Q: The target is a ribosomal subunit interface protein from Betaproteobacteria: MKIDIRSQGITVSDDLREHIERCVNFGLDWAEHDVDRIVVSLSDINGPRGGNDKRCHLRIPLSRMRDVVIEEVACDLQAAIAHAVDRAAGSLERSLSRQREFGPTPVFSAEE
The starting nanobody, numbered sequentially: EVQLVESGGGLVQAGGSLRLSCVASGIKRLSPSMAWYRQPPGNERDWVATIFGPVTSYADSVKGRFTVSRDNAKNTLYLQMNSLEPEDTATYYCWDFRRDIWGQGTLVTVSS

Predicted complex (target, then binder):
């Protein structure tokens, strides 16, 4: 599984890169056969009063279904990254489960 | 009726140590992403530490002194606080990212 890290207005230090890689490996390694790469985009968003918010945009390209896209905004970039990966893992699990059970799109995803 | 309950706070001398606990009830397991925050008297809530599985990260002000950990069998998140300083005085909260719930907090007072 390949991790493509992009940034604007944020320096991606070795420590930050390691944090991203560890989060992705823990959260998404279970799907390594379904996912070729993950795009992590980090940016610095200036607040109206000069405060800085950090944005983590995470995209998982998928060949047979819609991409998983998660966006987190927080003052704390490490927490935003961990939370984004956690949410993406949940979304991916639901999407892959749906694909296995219901090839063509059914009206309901849950059993009746 | 999912609840997080912090405990272990109290009065401690500078240089001392405390171990905080956050116990989850109403659920079978903690979310993969958990965090500790703190709110100093009269101030906003500040990030302290995040744990995502085995991956941990810390605010610069506590790095090397605080350790976050978890015991999934007990549904408990821990914060080991060493070398406490008066500036660490705050109400400490745990946060479950996925469920977006907070505990009620536990007060830590560090005296000179």
């Amino acid at each position: 599984m390949k991790i493509d890290i992009r940034s604007q207005g944020i320096t991606v230090s070795d420590d930050l890169r390691e944090h991203i890689e560890r989060c992705v490996n823990f959260g998404l390694d279970w799907a390594e056969h379904d996912v070729d790469r993950i795009v992590v985009s980090l940016s610095d968003i200036n607040g109206p009063r000069g405060g800085n918010d950090k944005r983590c945009h995470l995209r998982i390209p998928l060949s047979r279904m819609r991409d998983v896209v998660i966006e987190e905004v927080a003052c704390d970039l490490q927490a935003a990254i961990a939370h984004a990966v956690d949410r993406a893992a949940g979304s991916l699990e639901r999407s892959l489960s749906r694909q296995r059970e219901f090839g063509p799109t059914p009206v309901f995803s849950a059993e009746e | 009726e999912v609840q997080l309950v912090e405990s272990g706070g109290g009065l401690v001398q500078a240089g001392g140590s405390l171990r905080l606990s956050c116990v989850a009830s109403g659920i079978k397991r903690l979310s993969p992403s958990m965090a500790w925050y703190r709110q100093p008297p009269g101030n906003e809530r500040d990030w302290v530490a995040t744990i995502f599985g085995p991956v941990t990260s810390y605010a610069d002000s506590v790095k090397g002194r605080f350790t976050v950990s978890r015991d999934n069998a007990k549904n408990t998140l821990y914060l080991q606080m060493n070398s406490l300083e008066p500036e660490d005085t705050a109400t400490y909260y745990c946060w479950d990212f996925r469920r977006d719930i907070w505990g009620q907090g536990t007060l830590v007072t560090v005296s000179s």

A: Every structure and outcome here is a computed prediction, not a laboratory measurement.

Q: Is the variant with binder phenylalanine 52 to alanine and valine 55 to tryptophan predicted to bind more strongly?

A: No, far more weakly, with no reliable pose. In CDR2, Phe52 lies against the target's helical Cys23, Phe26, Gly27, Ala82, Val85 and Asp86, and Val55 against Arg22 and Cys23. Alanine may leave a hollow, or tryptophan may crowd.

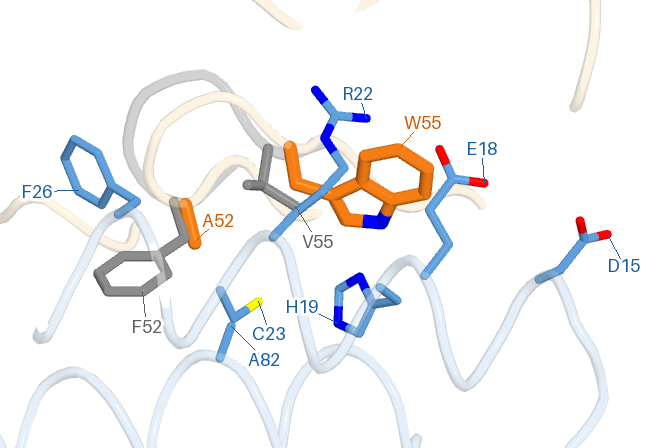
Positions 52 and 55 overlaid on the earlier pose near target Cys23 and Phe26, with old side chains gray, new ones orange and the target blue. Only one of the repeated predictions is pictured each time, with dashes for its possible hydrogen bonds; some don't hold up in repeat predictions, and the text doesn't count them.

Q: How would threonine 50 to alanine with phenylalanine 97 to glutamate fare?

A: Likely far worse than the running best, with placement uncertain. Thr50 only grazes the target, while CDR3's Phe97 rests on target His83 and makes a backbone hydrogen bond to it. Glutamate might be repelled by nearby target Asp86.

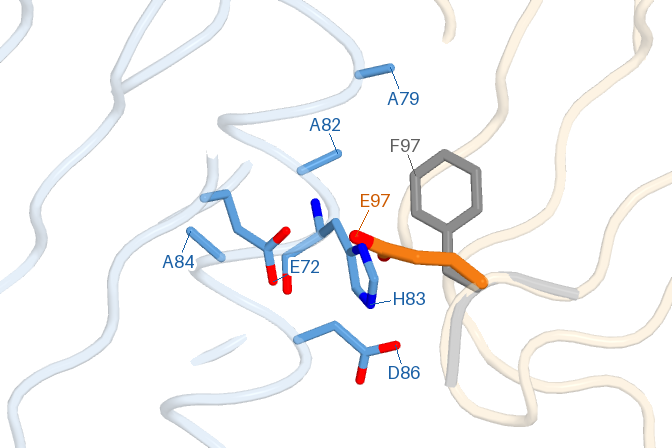
Glu97 overlaid on the earlier pose near target His83 and Asp86.

Q: How would proline 32 to leucine change engagement?

A: It is predicted to weaken it. This CDR1 position trades target Asp86 for Phe26. Proline's rigid ring may hold the loop in a useful shape.

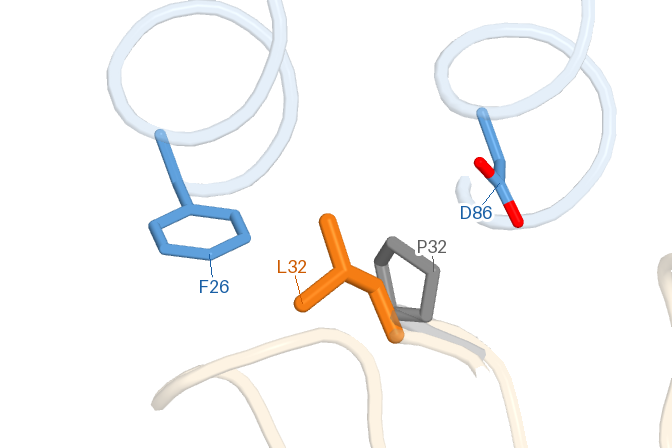
Proline 32 to leucine, with target Phe26 and Asp86.

Q: Would glycine 53 to serine with valine 55 to arginine be a gain or a loss?

A: A large predicted loss, without a dependable pose. Gly53 skims target Phe26, perhaps leaving little room, and Arg55 would bring positive charge beside target Arg22.

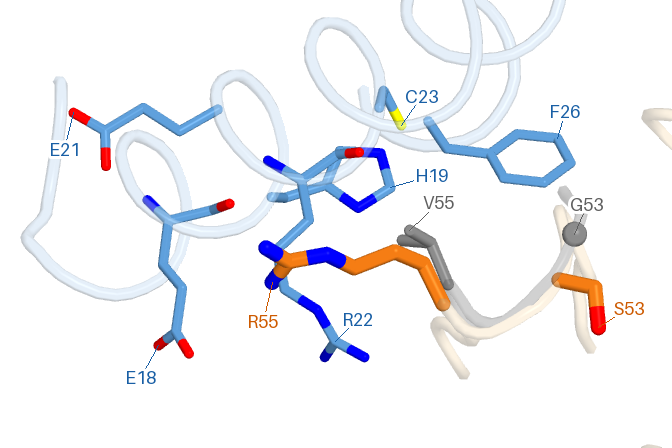
Ser53 and Arg55 overlaid on the earlier pose near target Arg22 and Phe26.

Q: What do arginine 29 to phenylalanine and serine 57 to isoleucine do to affinity?

A: They raise predicted affinity, and both enter the running best. Position 29 has no lasting contact either way. Ile57 keeps serine's contact with target Gln78 and reaches His19, while binder framework Trp47 gains target Cys75. Extra nonpolar packing plausibly helps, though neither edit is isolated.

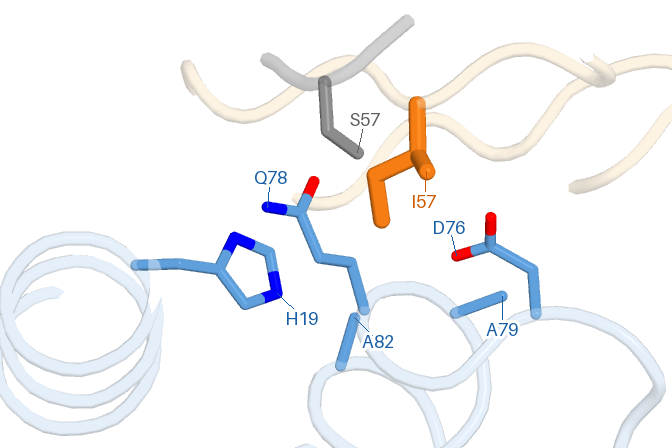
Serine 57 to isoleucine, with target His19 and Gln78.

Q: Is proline 32 to leucine with serine 33 to alanine predicted to bind more strongly?

A: No, far more weakly. Leu32 again shifts to target Phe26. Ala33 still touches target Asp86 but lacks Ser33's backbone hydrogen bond to it, which may compound the leucine's cost.

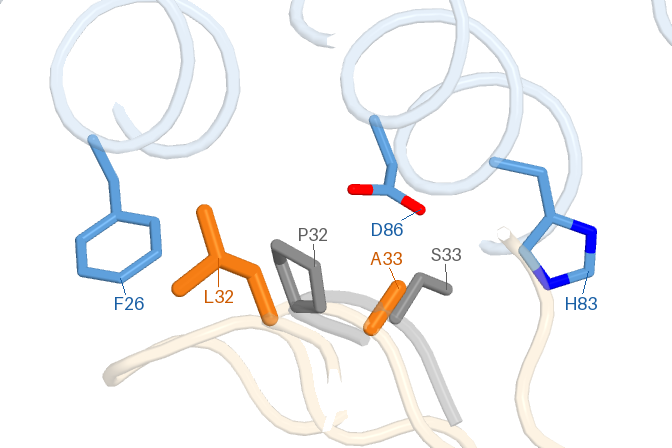
Leu32 and Ala33, with target Phe26 and Asp86.

Q: How would the binder fare with threonine 50 to lysine?

A: Likely much worse, with no trustworthy pose. Thr50 brushes target Ala79 and His83, where a long, charged side chain probably cannot fit.

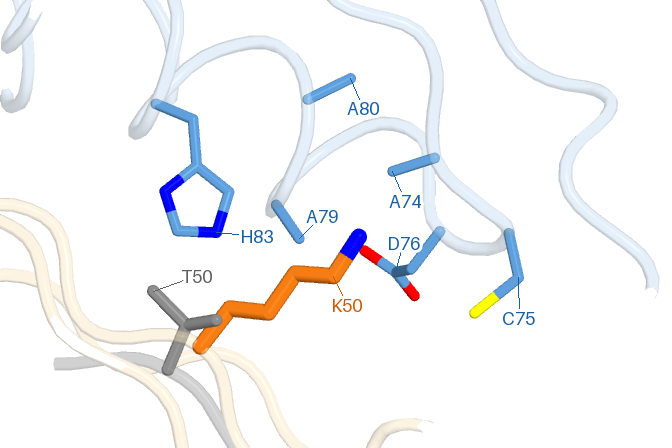
Lys50 overlaid on the earlier pose near target Ala79 and His83.

Q: How would arginine 98 to threonine change engagement?

A: It weakens modelled engagement sharply. Arg98 forms salt bridges with target Asp86 and Glu93, packs against Asp86 and hydrogen-bonds to its backbone. Threonine manages only a hydrogen bond to Asp86, so this acidic patch seems to favor arginine's reach and charged group.

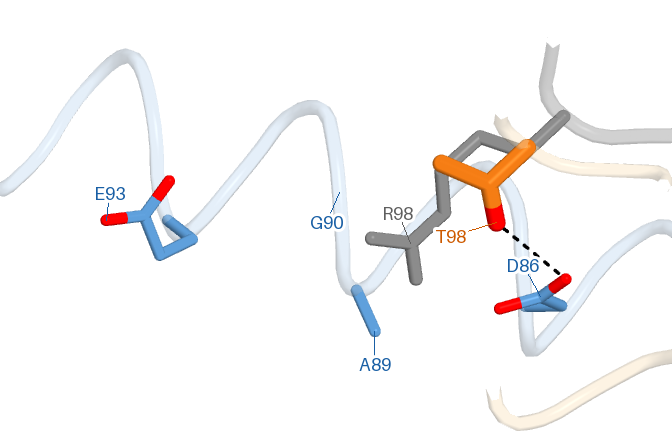
Arginine 98 to threonine, with target Asp86 and Glu93.

Q: Would proline 32 to leucine with valine 55 to proline be a gain or a loss?

A: A large predicted loss, with the pose unresolved. Leu32 is already unfavorable alone, and proline may distort the loop where Val55 meets target Arg22 and Cys23.

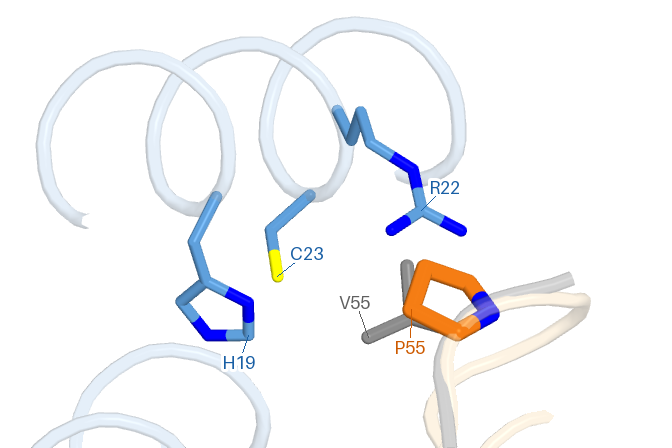
Pro55 overlaid on the earlier pose near target Arg22 and Cys23.

Q: What do threonine 50 to isoleucine and isoleucine 57 to valine do to affinity?

A: They greatly reduce predicted affinity. Ile50 presses on target Ala79, Val57 retains His19 and Gln78, and binder Pro54 loses its backbone hydrogen bond to target Arg22. Bulk at 50 may shift the loop, but these contacts don't fully explain the drop.

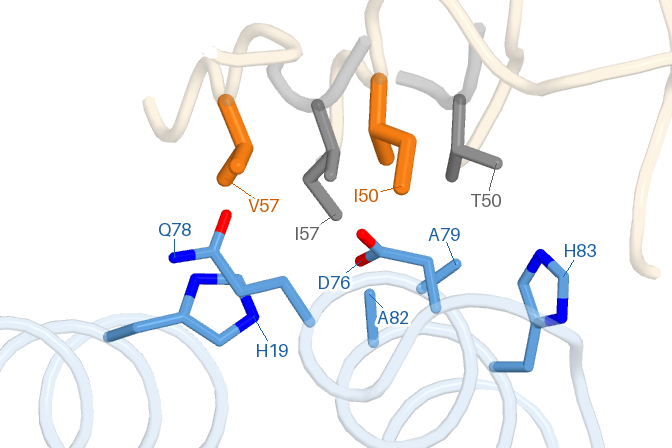
Ile50 and Val57, with target His19, Gln78 and Ala79.

Q: Is serine 33 to threonine predicted to bind more strongly?

A: Yes, far more strongly, and it joins the running best. Thr33 keeps the backbone hydrogen bond to target Asp86 and adds a side-chain one. Binder Trp95 gains target His83 and Phe97 gains Asp86, though Trp47 leaves Ala79. Threonine's methyl may steady its hydroxyl toward the carboxylate.

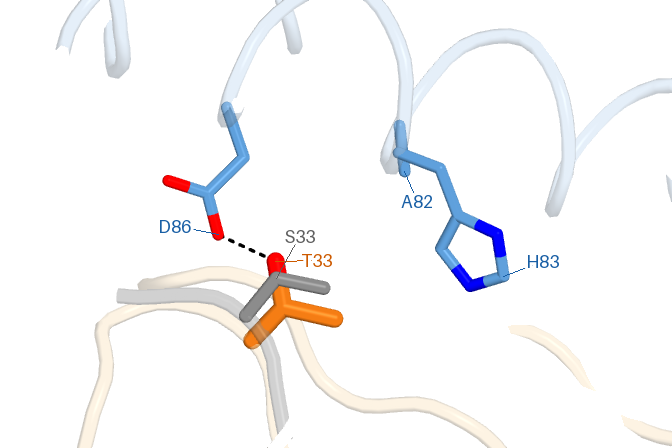
Serine 33 to threonine, with target His83 and Asp86.

Q: How would phenylalanine 52 to leucine with phenylalanine 97 to threonine fare?

A: Likely far worse. Leu52 keeps target Cys23 and Phe26 but loses Ala82, Val85 and Asp86. Thr97 replaces packing against target Glu72, His83, Asp86 and Arg87 with a hydrogen bond to Asp86, and binder Thr33 loses its backbone bond. The smaller side chains probably cover too little surface.

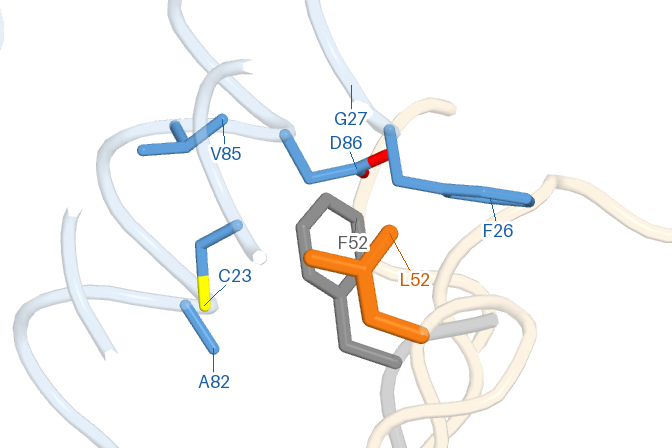
Phenylalanine 52 to leucine, with target Phe26, Ala82 and Val85.

Q: How would proline 54 to valine with arginine 98 to lysine change engagement?

A: It is predicted to weaken it greatly. Val54 scarcely reaches target Phe26, where proline rested, and Lys98 holds no persistent contact. Positive charge may not suffice without arginine's branched hydrogen-bonding group, though the edits are not separated.

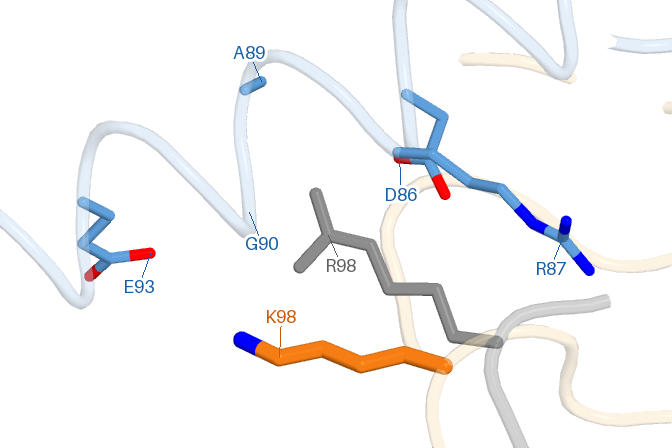
Arginine 98 to lysine, with target Asp86 and Glu93.

Q: Would phenylalanine 52 to glutamine with valine 55 to tryptophan be a gain or a loss?

A: A large predicted loss. Gln52, like leucine, gives up target Ala82, Val85 and Asp86, and Trp55 trades Cys23 for Phe26. Binder Ile57 and Trp95 lose target His19 and His83, respectively. A polar amide probably suits this largely nonpolar patch poorly.

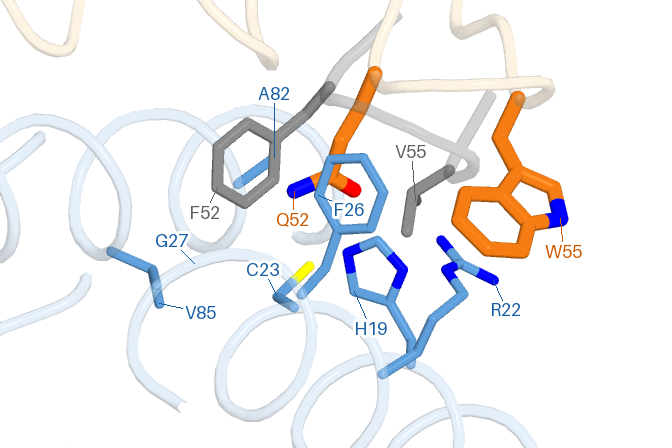
Gln52 and Trp55, with target Arg22, Cys23 and Phe26.

Q: What does phenylalanine 97 to alanine do to affinity?

A: It reduces predicted affinity. The ring's packing across target Glu72, His83, Asp86 and Arg87 shrinks to a faint touch on His83, suggesting that broad coverage matters here.

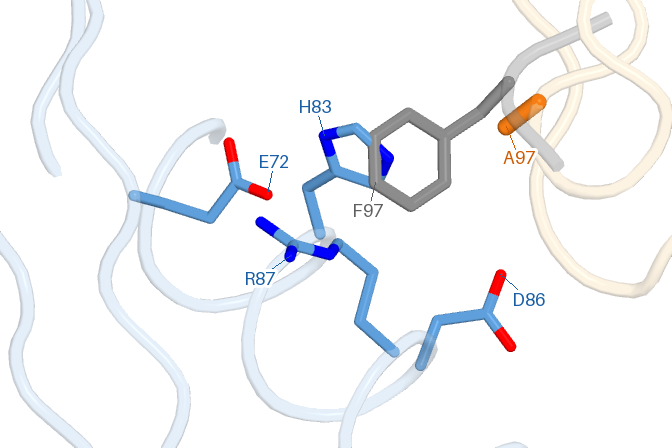
Phenylalanine 97 to alanine, with target Glu72, His83, Asp86 and Arg87.

Q: Is tyrosine 58 to glutamate predicted to bind more strongly?

A: No, it appears comparable and is not kept. Neither side chain holds a target contact, which may explain the tolerance, although binder Ile57 gains target Ala79.

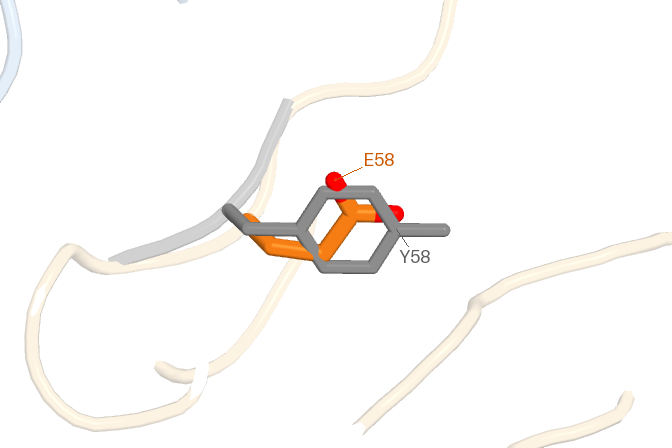
Tyrosine 58 to glutamate, with no target residue close enough to draw.

Q: How would isoleucine 57 to lysine with phenylalanine 97 to glycine fare?

A: Likely far worse, with no credible pose. Lysine puts charge where isoleucine meets target His19 and Gln78, and glycine removes the ring covering His83. Either could contribute.

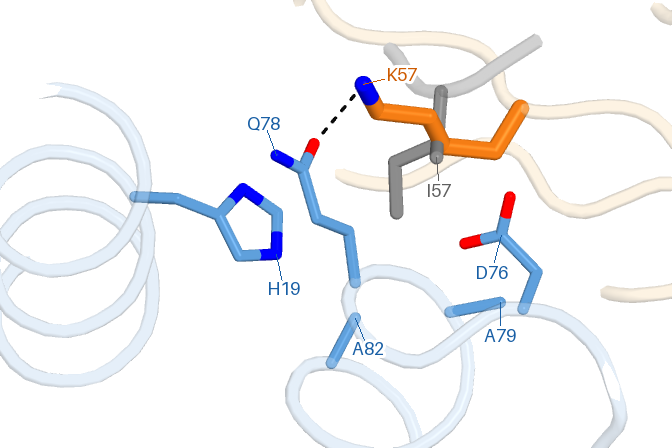
Lys57 overlaid on the earlier pose near target His19 and Gln78.

Q: Which design is best overall?

A: The one carrying arginine 29 to phenylalanine, serine 33 to threonine and serine 57 to isoleucine. It has a confidently modelled interface and is predicted to bind far better than the start: EVQLVESGGGLVQAGGSLRLSCVASGIKFLSPTMAWYRQPPGNERDWVATIFGPVTIYADSVKGRFTVSRDNAKNTLYLQMNSLEPEDTATYYCWDFRRDIWGQGTLVTVSS

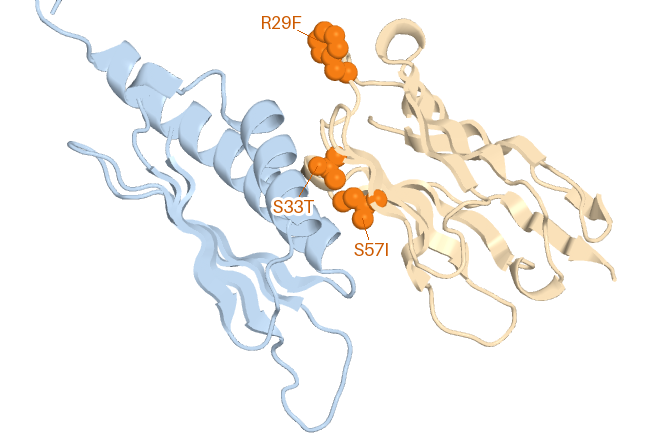
The final complex, target pale blue and binder pale orange, with changed side chains as orange spheres.

Q: What does this target want from a binder?

A: The predictions favor surrounding target Asp86 with a hydrogen-bonding threonine at binder position 33, a salt-bridging arginine at 98 and a rigid proline at 32. They favor phenylalanine at 97 over target His83, and apparently at 52 against the helical patch around Phe26 and Val85. Nonpolar Pro54, Val55 and Ile57 extend the interface, though their evidence comes from paired edits, while Trp47 and Trp95 add packing. The models argue against shrinking either phenylalanine, replacing Arg98 or Pro32, or putting long, charged side chains at 50, and more tentatively at 55 or 57.